The starting design was a 93-residue minibinder that laid two helices across the strands of a lipocalin-like domain-containing protein from Hyphomonadaceae.

Target sequence: MSGQKDMSGLWSGEFRYDANGECVNFTAMLTEIDGKLCGTTLEPVTFGPLLGYEPEYDATVRGDRCGQHVLLSKRYTPDTGIIQPDLIYCGAVDASFTRFTGRWSFSEDARISGTFTLSRVSTRTGASLAVQLAAGA

Starting binder sequence: MTEEEREIKEIIRVLKKWVEIQKIKIRDVAEYGTQEERKAMLEISKVFLRVVRDNVSGIPEKYRELFKDELRELQKTIDEFEELIEELEEELQ

A model of the two together, with the target as the first chain:
């Protein structure tokens, strides 16, 4: 919906590893109440113990927005079998709440890090739906 | 299938999965949560439901017949989730 006032909604985009440039699509459902964020992400299995067995990992996100600055903590759910520290997503959302970009890293080891971009998805506008099919080749 | 059709189908699929996940979270909090946690979960779940419904209502009419089976399954889980919200709300009154 145009005229969004917070980050509540459906988001889609990609994250990229600094080390090898590998790019992974993911989606997020975010809810925001008084600057507090929570939600869930989905991404294809590209690593870890479920490789070859399951198509997707889900992860929980929690965090805060202050103005346009956003800090999220991401943790893969226990059913994934992933045992890792939280991932930190630190970035900014634009004034219209349609694009959220920044950097991610492991909370314990910033050497494992990268970038991310998420765009708001809405079935009402059609145009935003086409953006996510342009995944990197 | 066109790119737009694939994208709409994928949105329906992920909405269904997220509603299923949220149903687990609300059930857990309803059974084991504190009064404050239950109130927060009720607020979160209402916002979540609104986002889901907005996106379902925005699906163009021409795709509703194409994905009627997927939409029927999604609507069923949305209805179940709404029942959980109503139950939690009644318990908190």

All structures and binding outcomes here are predictions, with no measured affinities behind them.

On the binder's first helix, W18 rested on target L10, T27, A28, M29, T40 and L42. Binder R13 and K17 formed salt bridges with target E56, K25 hydrogen-bonded to target T40, and E7 and I11 reached target L129. On the second helix, I44, V47, F48 and V51 covered a patch including target M29, T31, I33 and C38, while N55 and S57 hydrogen-bonded to the target loop at T123 and R124. Each candidate was compared with its parent sequence, the best design up to that point. Replacements always refer to the binder.

With E7I/P60F in place, predicted binding was far weaker than for the parent sequence. E7 had lain against target L129, and loop residue P60 had grazed target T123. The candidate could not be placed reliably on the target, so its contacts offered no explanation.

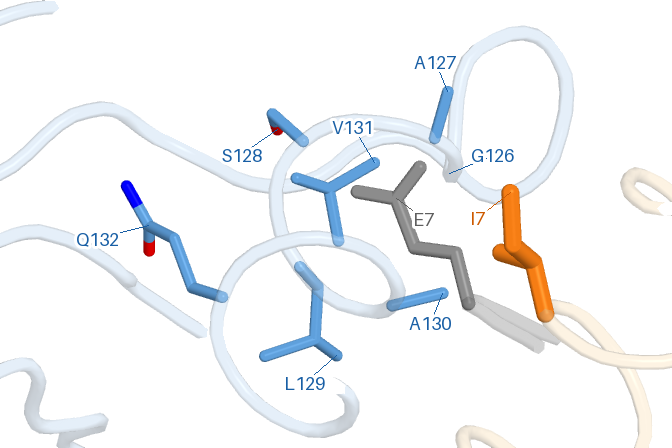
E7I near target S128, L129 and A130, with the old side chain in gray, the new one in orange and target residues in blue. Dashes in these pictures mark polar contacts in a single prediction; the text counts only contacts that most of the models share.

E3D/K25Q was predicted to be strongly detrimental. Position 3 stayed clear of the target with either residue. Q25 lost the lysine's hydrogen bond to target T40 and only skimmed T40 and T60, perhaps because glutamine has less reach. Binder N55 also lost its hydrogen bond to the backbone of target T123.

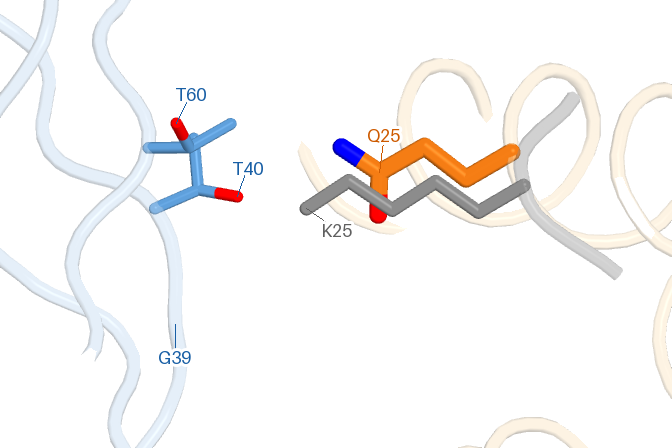
K25Q beside target G39, T40 and T60.

My read on E7L/I44V, from the prediction, was a large loss in affinity. L7 met target A130 instead of L129, and V44, on the second helix, kept target C38 while adding T31. Elsewhere, binder I11 lost target T123 and binder F48 lost target T31. These modest shifts did not clearly account for so large a drop.

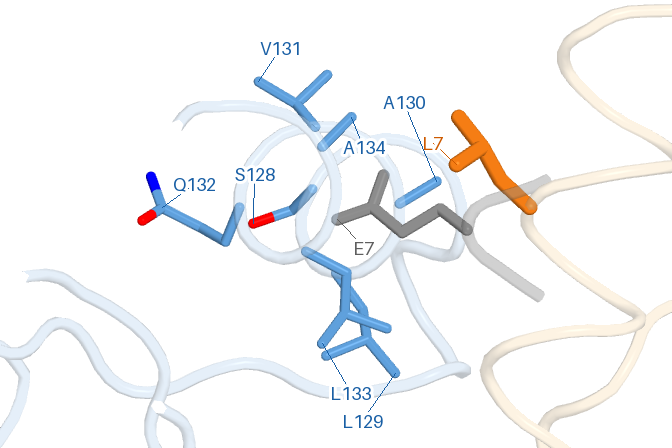
E7L beside target L129, A130 and L133.

When K17S/D54Y/I59L was tried, modelled binding fell sharply, and no dependable bound structure emerged. Serine was too short to be likely to replace K17's contact with target L42, and had no charge to pair with E56. However, D54 had also bordered target M1, T123 and R124, and I59 had leaned on target T123, so the cause remained open.

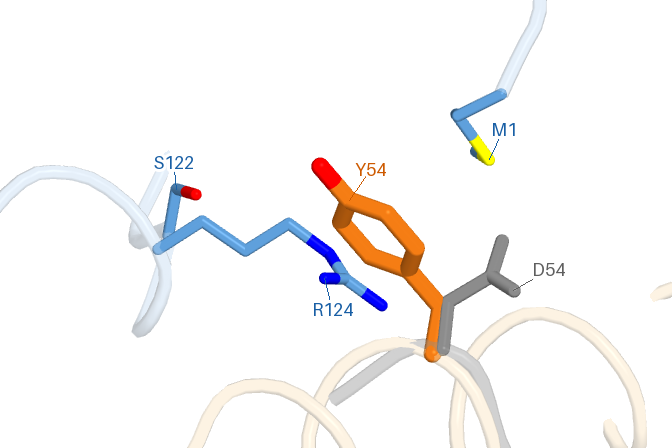
D54Y near target M1, S122 and R124.

Variant I11V/V51H/N55H was classed as strongly affinity-lowering in the prediction. I11 had touched target V121, T123 and L129, V51 had covered target S8, G9 and M29, and N55 had hydrogen-bonded to target T123. Two bulky, polar rings may have crowded the second helix's contact face, but the modelled placement was too uncertain to tell.

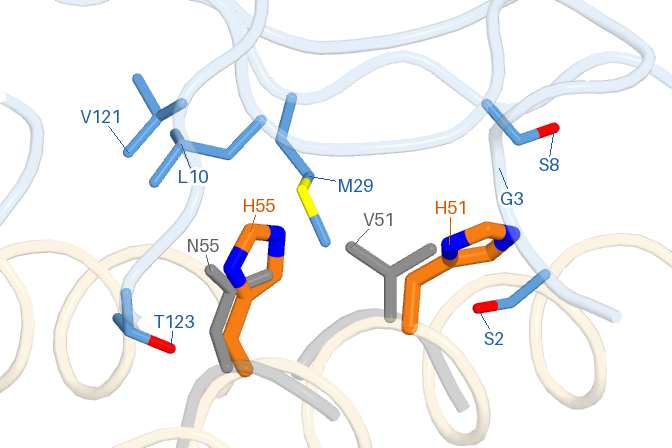
V51H and N55H near target S8, L10, M29 and T123.

The set E7M/N55G was computed to underperform the parent sequence by a wide margin, again without a trustworthy complex. It replaced the glutamate beside target L129 and removed the side chain that had bonded to the backbone of target T123. Glycine also tends to loosen helices, which may have contributed.

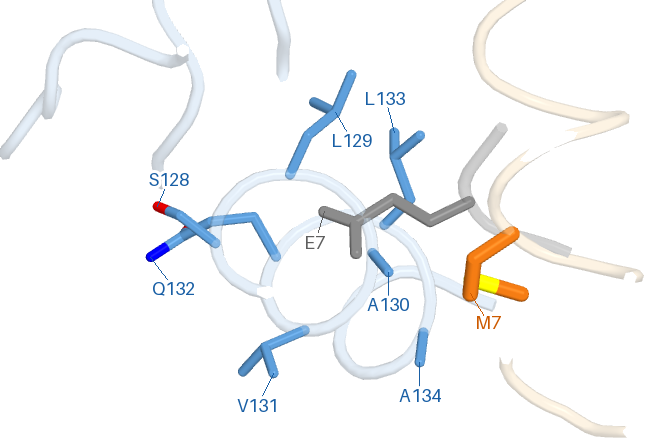
E7M near target S128, L129 and L133.

With I44T/S57G in place, predicted binding was stronger, and this candidate became the parent sequence. T44 touched target T31 as well as the C38 that isoleucine had reached, while G57 gave up the hydrogen bond to target R124. A small, partly polar residue may have suited the patch around target T31. Yet V44 had made the same contacts in a losing candidate, so contacts alone did not explain the gain.

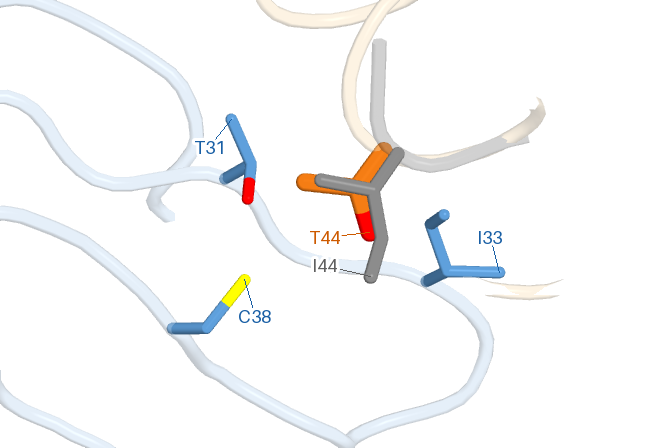
I44T beside target T31, I33 and C38.

T44W/G57W was predicted to be detrimental. W44 extended beyond target T31 and C38 to E32, I33, K36 and L37, whereas W57 lost even glycine's faint contact with target R124. Covering more surface was not enough here, although either tryptophan could have caused the loss.

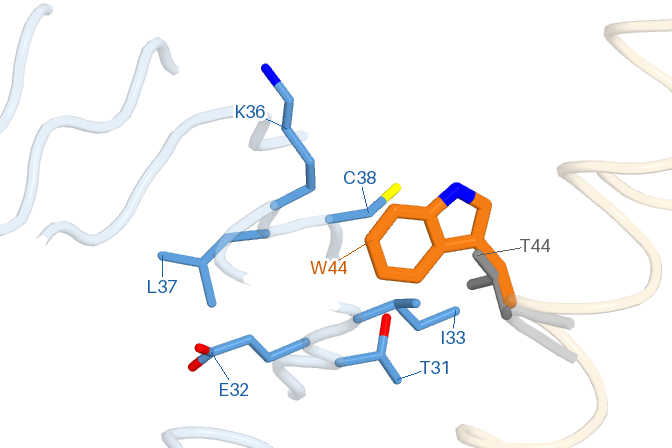
T44W beside target T31, E32, I33, K36, L37 and C38.

For L15E/D54P, the prediction pointed to a large loss in affinity and left the binder's position unresolved. In the parent sequence, L15 had brushed target M29 and D54 had formed a salt bridge with target R124. Proline removed that charge and could have distorted the second helix, while glutamate put a charge near a nonpolar patch.

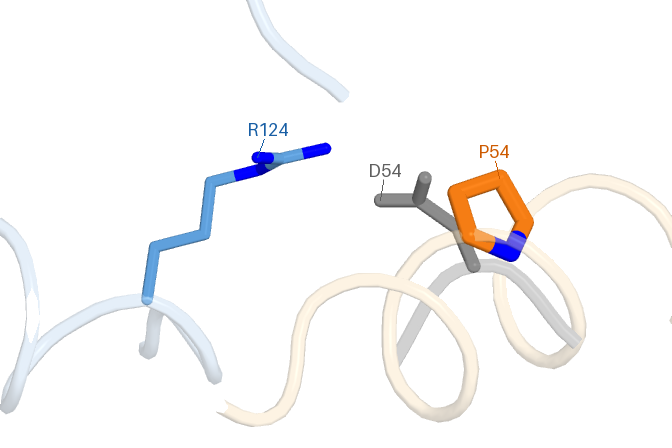
D54P near target R124.

On trying E7Q/I11P/G57N, modelled binding dropped. Q7 left target L129 and only skirted G126 and S128, P11 traded target T123 for L129, and N57 made no lasting contact. Binder L15, V51 and N55 all gained contact with target L10, but a proline inside the first helix may have cost more than those contacts returned.

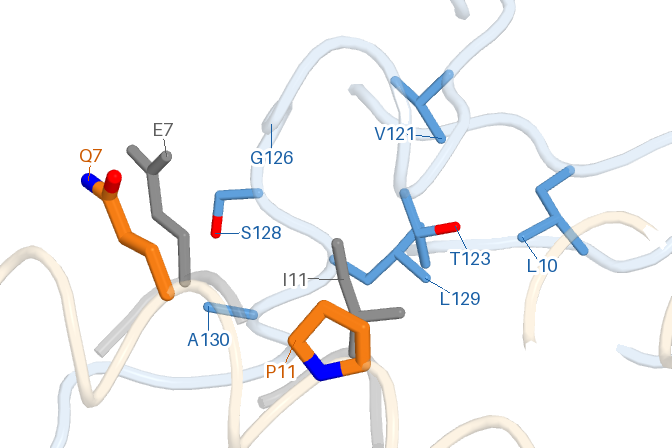
I11P and E7Q near target T123, G126, S128 and L129.

Variant F48I/N55L came out as affinity-enhancing in the prediction and was carried forward. I48 kept target T31 but lost M29. L55 gave up the asparagine side chain's hydrogen bond, kept the one from its own backbone to target T123, and settled against target L10 and S122. Binder I11 gained target V121, while W18 and I21 lost target T40 and W18 also lost T27. Leucine against target L10 was a plausible source of the gain, since both side chains are nonpolar.

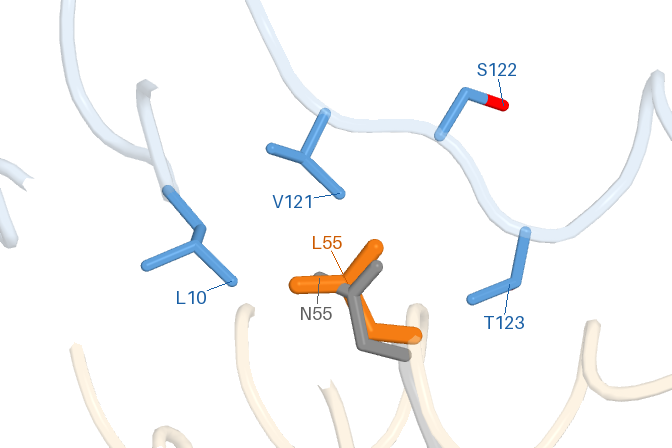
N55L beside target L10, V121, S122 and T123.

The set R13L/I21V/P60D was computed to fall far short of the parent sequence. L13 lost the salt bridge with target E56. I21 had lightly touched target M29, T40 and D58, and V21 retained only a trace of T40, while D60 lost proline's slight contact with target T123. Binder W18 gained target T40 and T41, but the missing charge pair probably mattered more.

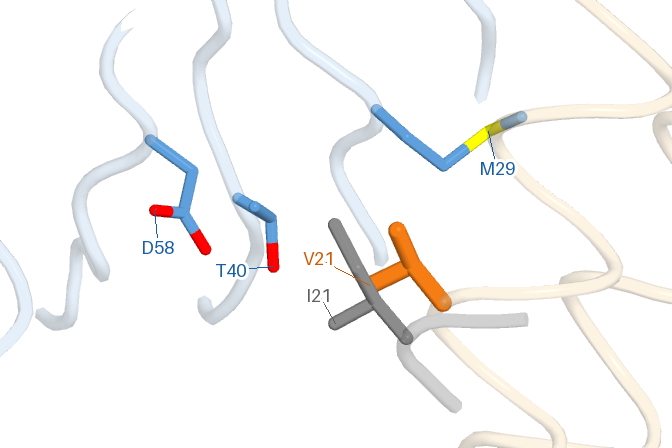
I21V near target M29, T40 and D58.

With V14K/W18F/G58Q in place, predicted binding was stronger, making this the new parent sequence. V14 had rested on target L10, M29 and L42, whereas K14 lay along target T27 and hydrogen-bonded to it. W18 had by then been touching target G9, L10 and M29, and F18 spread over L10, T27, A28, M29, T40, T41 and L42. Q58 made a firmer contact with target R124 than glycine had. The smaller ring may have seated the first helix better, as binder I21 regained target T40 and D58, but no replacement was tested alone.

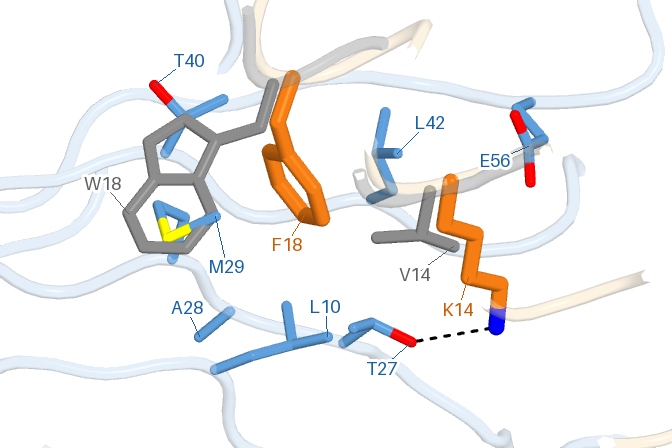
W18F and V14K beside target L10, T27, M29, T40 and L42.

I48F/P60E was predicted to be neutral, and the parent sequence was kept. F48 recovered target M29 alongside T31, while E60 lost the contact P60 had made with target R124. Binder Q58 gained a hydrogen bond to the backbone of target T123, but L55 lost its bond to that residue and I11 lost target V121 and T123. Gains and losses may have cancelled.

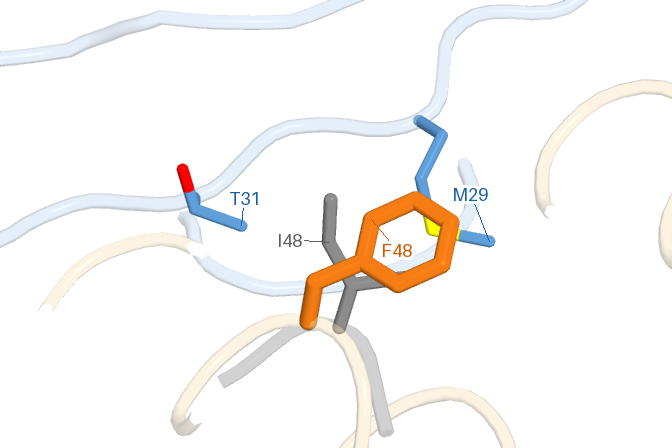
I48F beside target M29 and T31.

My read on the prediction for E4T/I11W/I48M was no real difference, so it was not adopted. Position 4 stayed at the fringe, near target T125 rather than G126. W11 kept target V121 and exchanged T123 for L10, S12, T27 and G126, while M48 moved from target T31 to M29. Binder Q58 gained hydrogen bonds to target S122 and T123, but K14 lost its bond to target T27. The larger ring appeared to rearrange the interface without improving it.

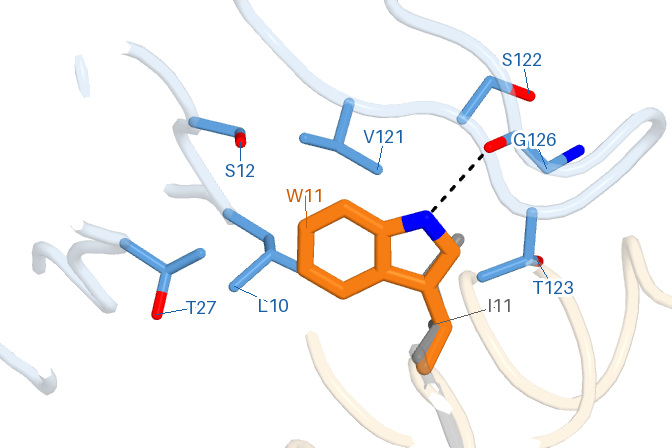
I11W beside target L10, S12, T27, V121 and G126.

When E7F/L15W was tried, modelled binding fell steeply. E7 had no persistent contact in this parent sequence, whereas F7 reached target L129, Q132 and L133. L15 had only grazed target L10 and M29, and W15 pressed against L10 and T123. Binder L55 lost its nonpolar contacts with those same two residues, and I11 lost target T123, suggesting that the tryptophan displaced useful contacts.

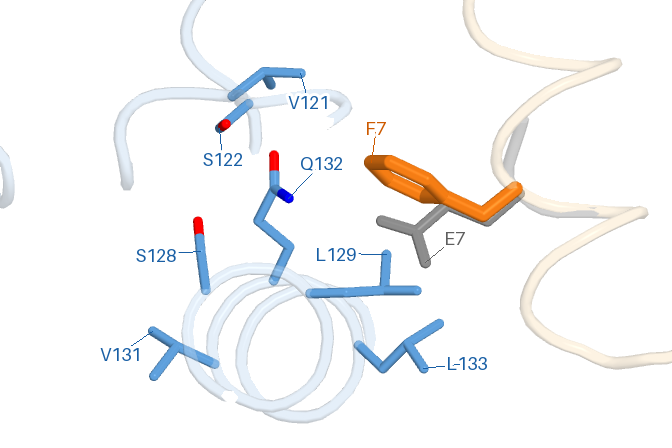
E7F near target L129, Q132 and L133.

The best design overall carried V14K/W18F/I44T/F48I/N55L/S57G/G58Q. It was predicted to bind far better than the start, with a confidently modelled interface.

Final binder sequence: MTEEEREIKEIIRKLKKFVEIQKIKIRDVAEYGTQEERKAMLETSKVILRVVRDLVGQIPEKYRELFKDELRELQKTIDEFEELIEELEEELQ

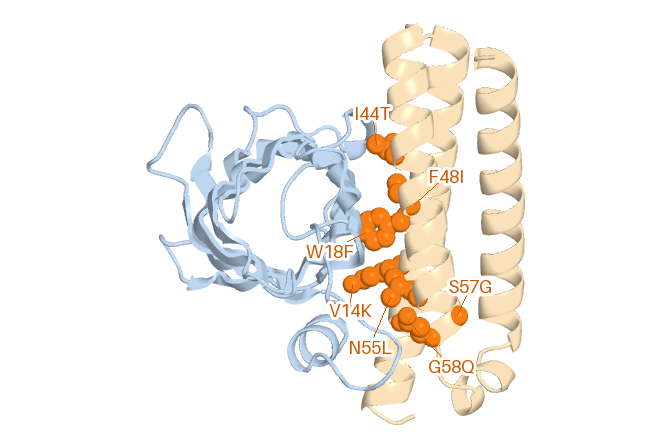
The whole final complex, with the target in pale blue, the binder in pale orange and side chains that differ from the start as orange spheres.

Because replacements always came in groups, the preferences at individual positions remained inferences. The predictions favored a nonpolar center, with phenylalanine at binder position 18 over target L10, M29 and L42, valine at 51 against target G9 and M29, and leucine at 55 against target L10 and T123. Binder I8, I11 and I59 also met target T123, and I21 lay over target T40 and D58. Position 48, near target M29 and T31, appeared to accept isoleucine, phenylalanine or methionine. Threonine did best at 44, beside target T31 and C38, with binder V47 covering target T31 and I33.

Around that center, the predictions favored long polar side chains: binder R13 paired with target E56, K14 bonded to target T27, K17 along target L42, K25 bonded to target T40 and T60, and Q58 against target R124. They disfavored candidates that shortened binder residues 13, 17 or 25, put proline inside a helix, or placed histidine or glycine at 55. Every candidate that replaced binder E7 also lost ground, and large aromatics added at 7, 15 or 44 reached more of the target without improving predicted binding.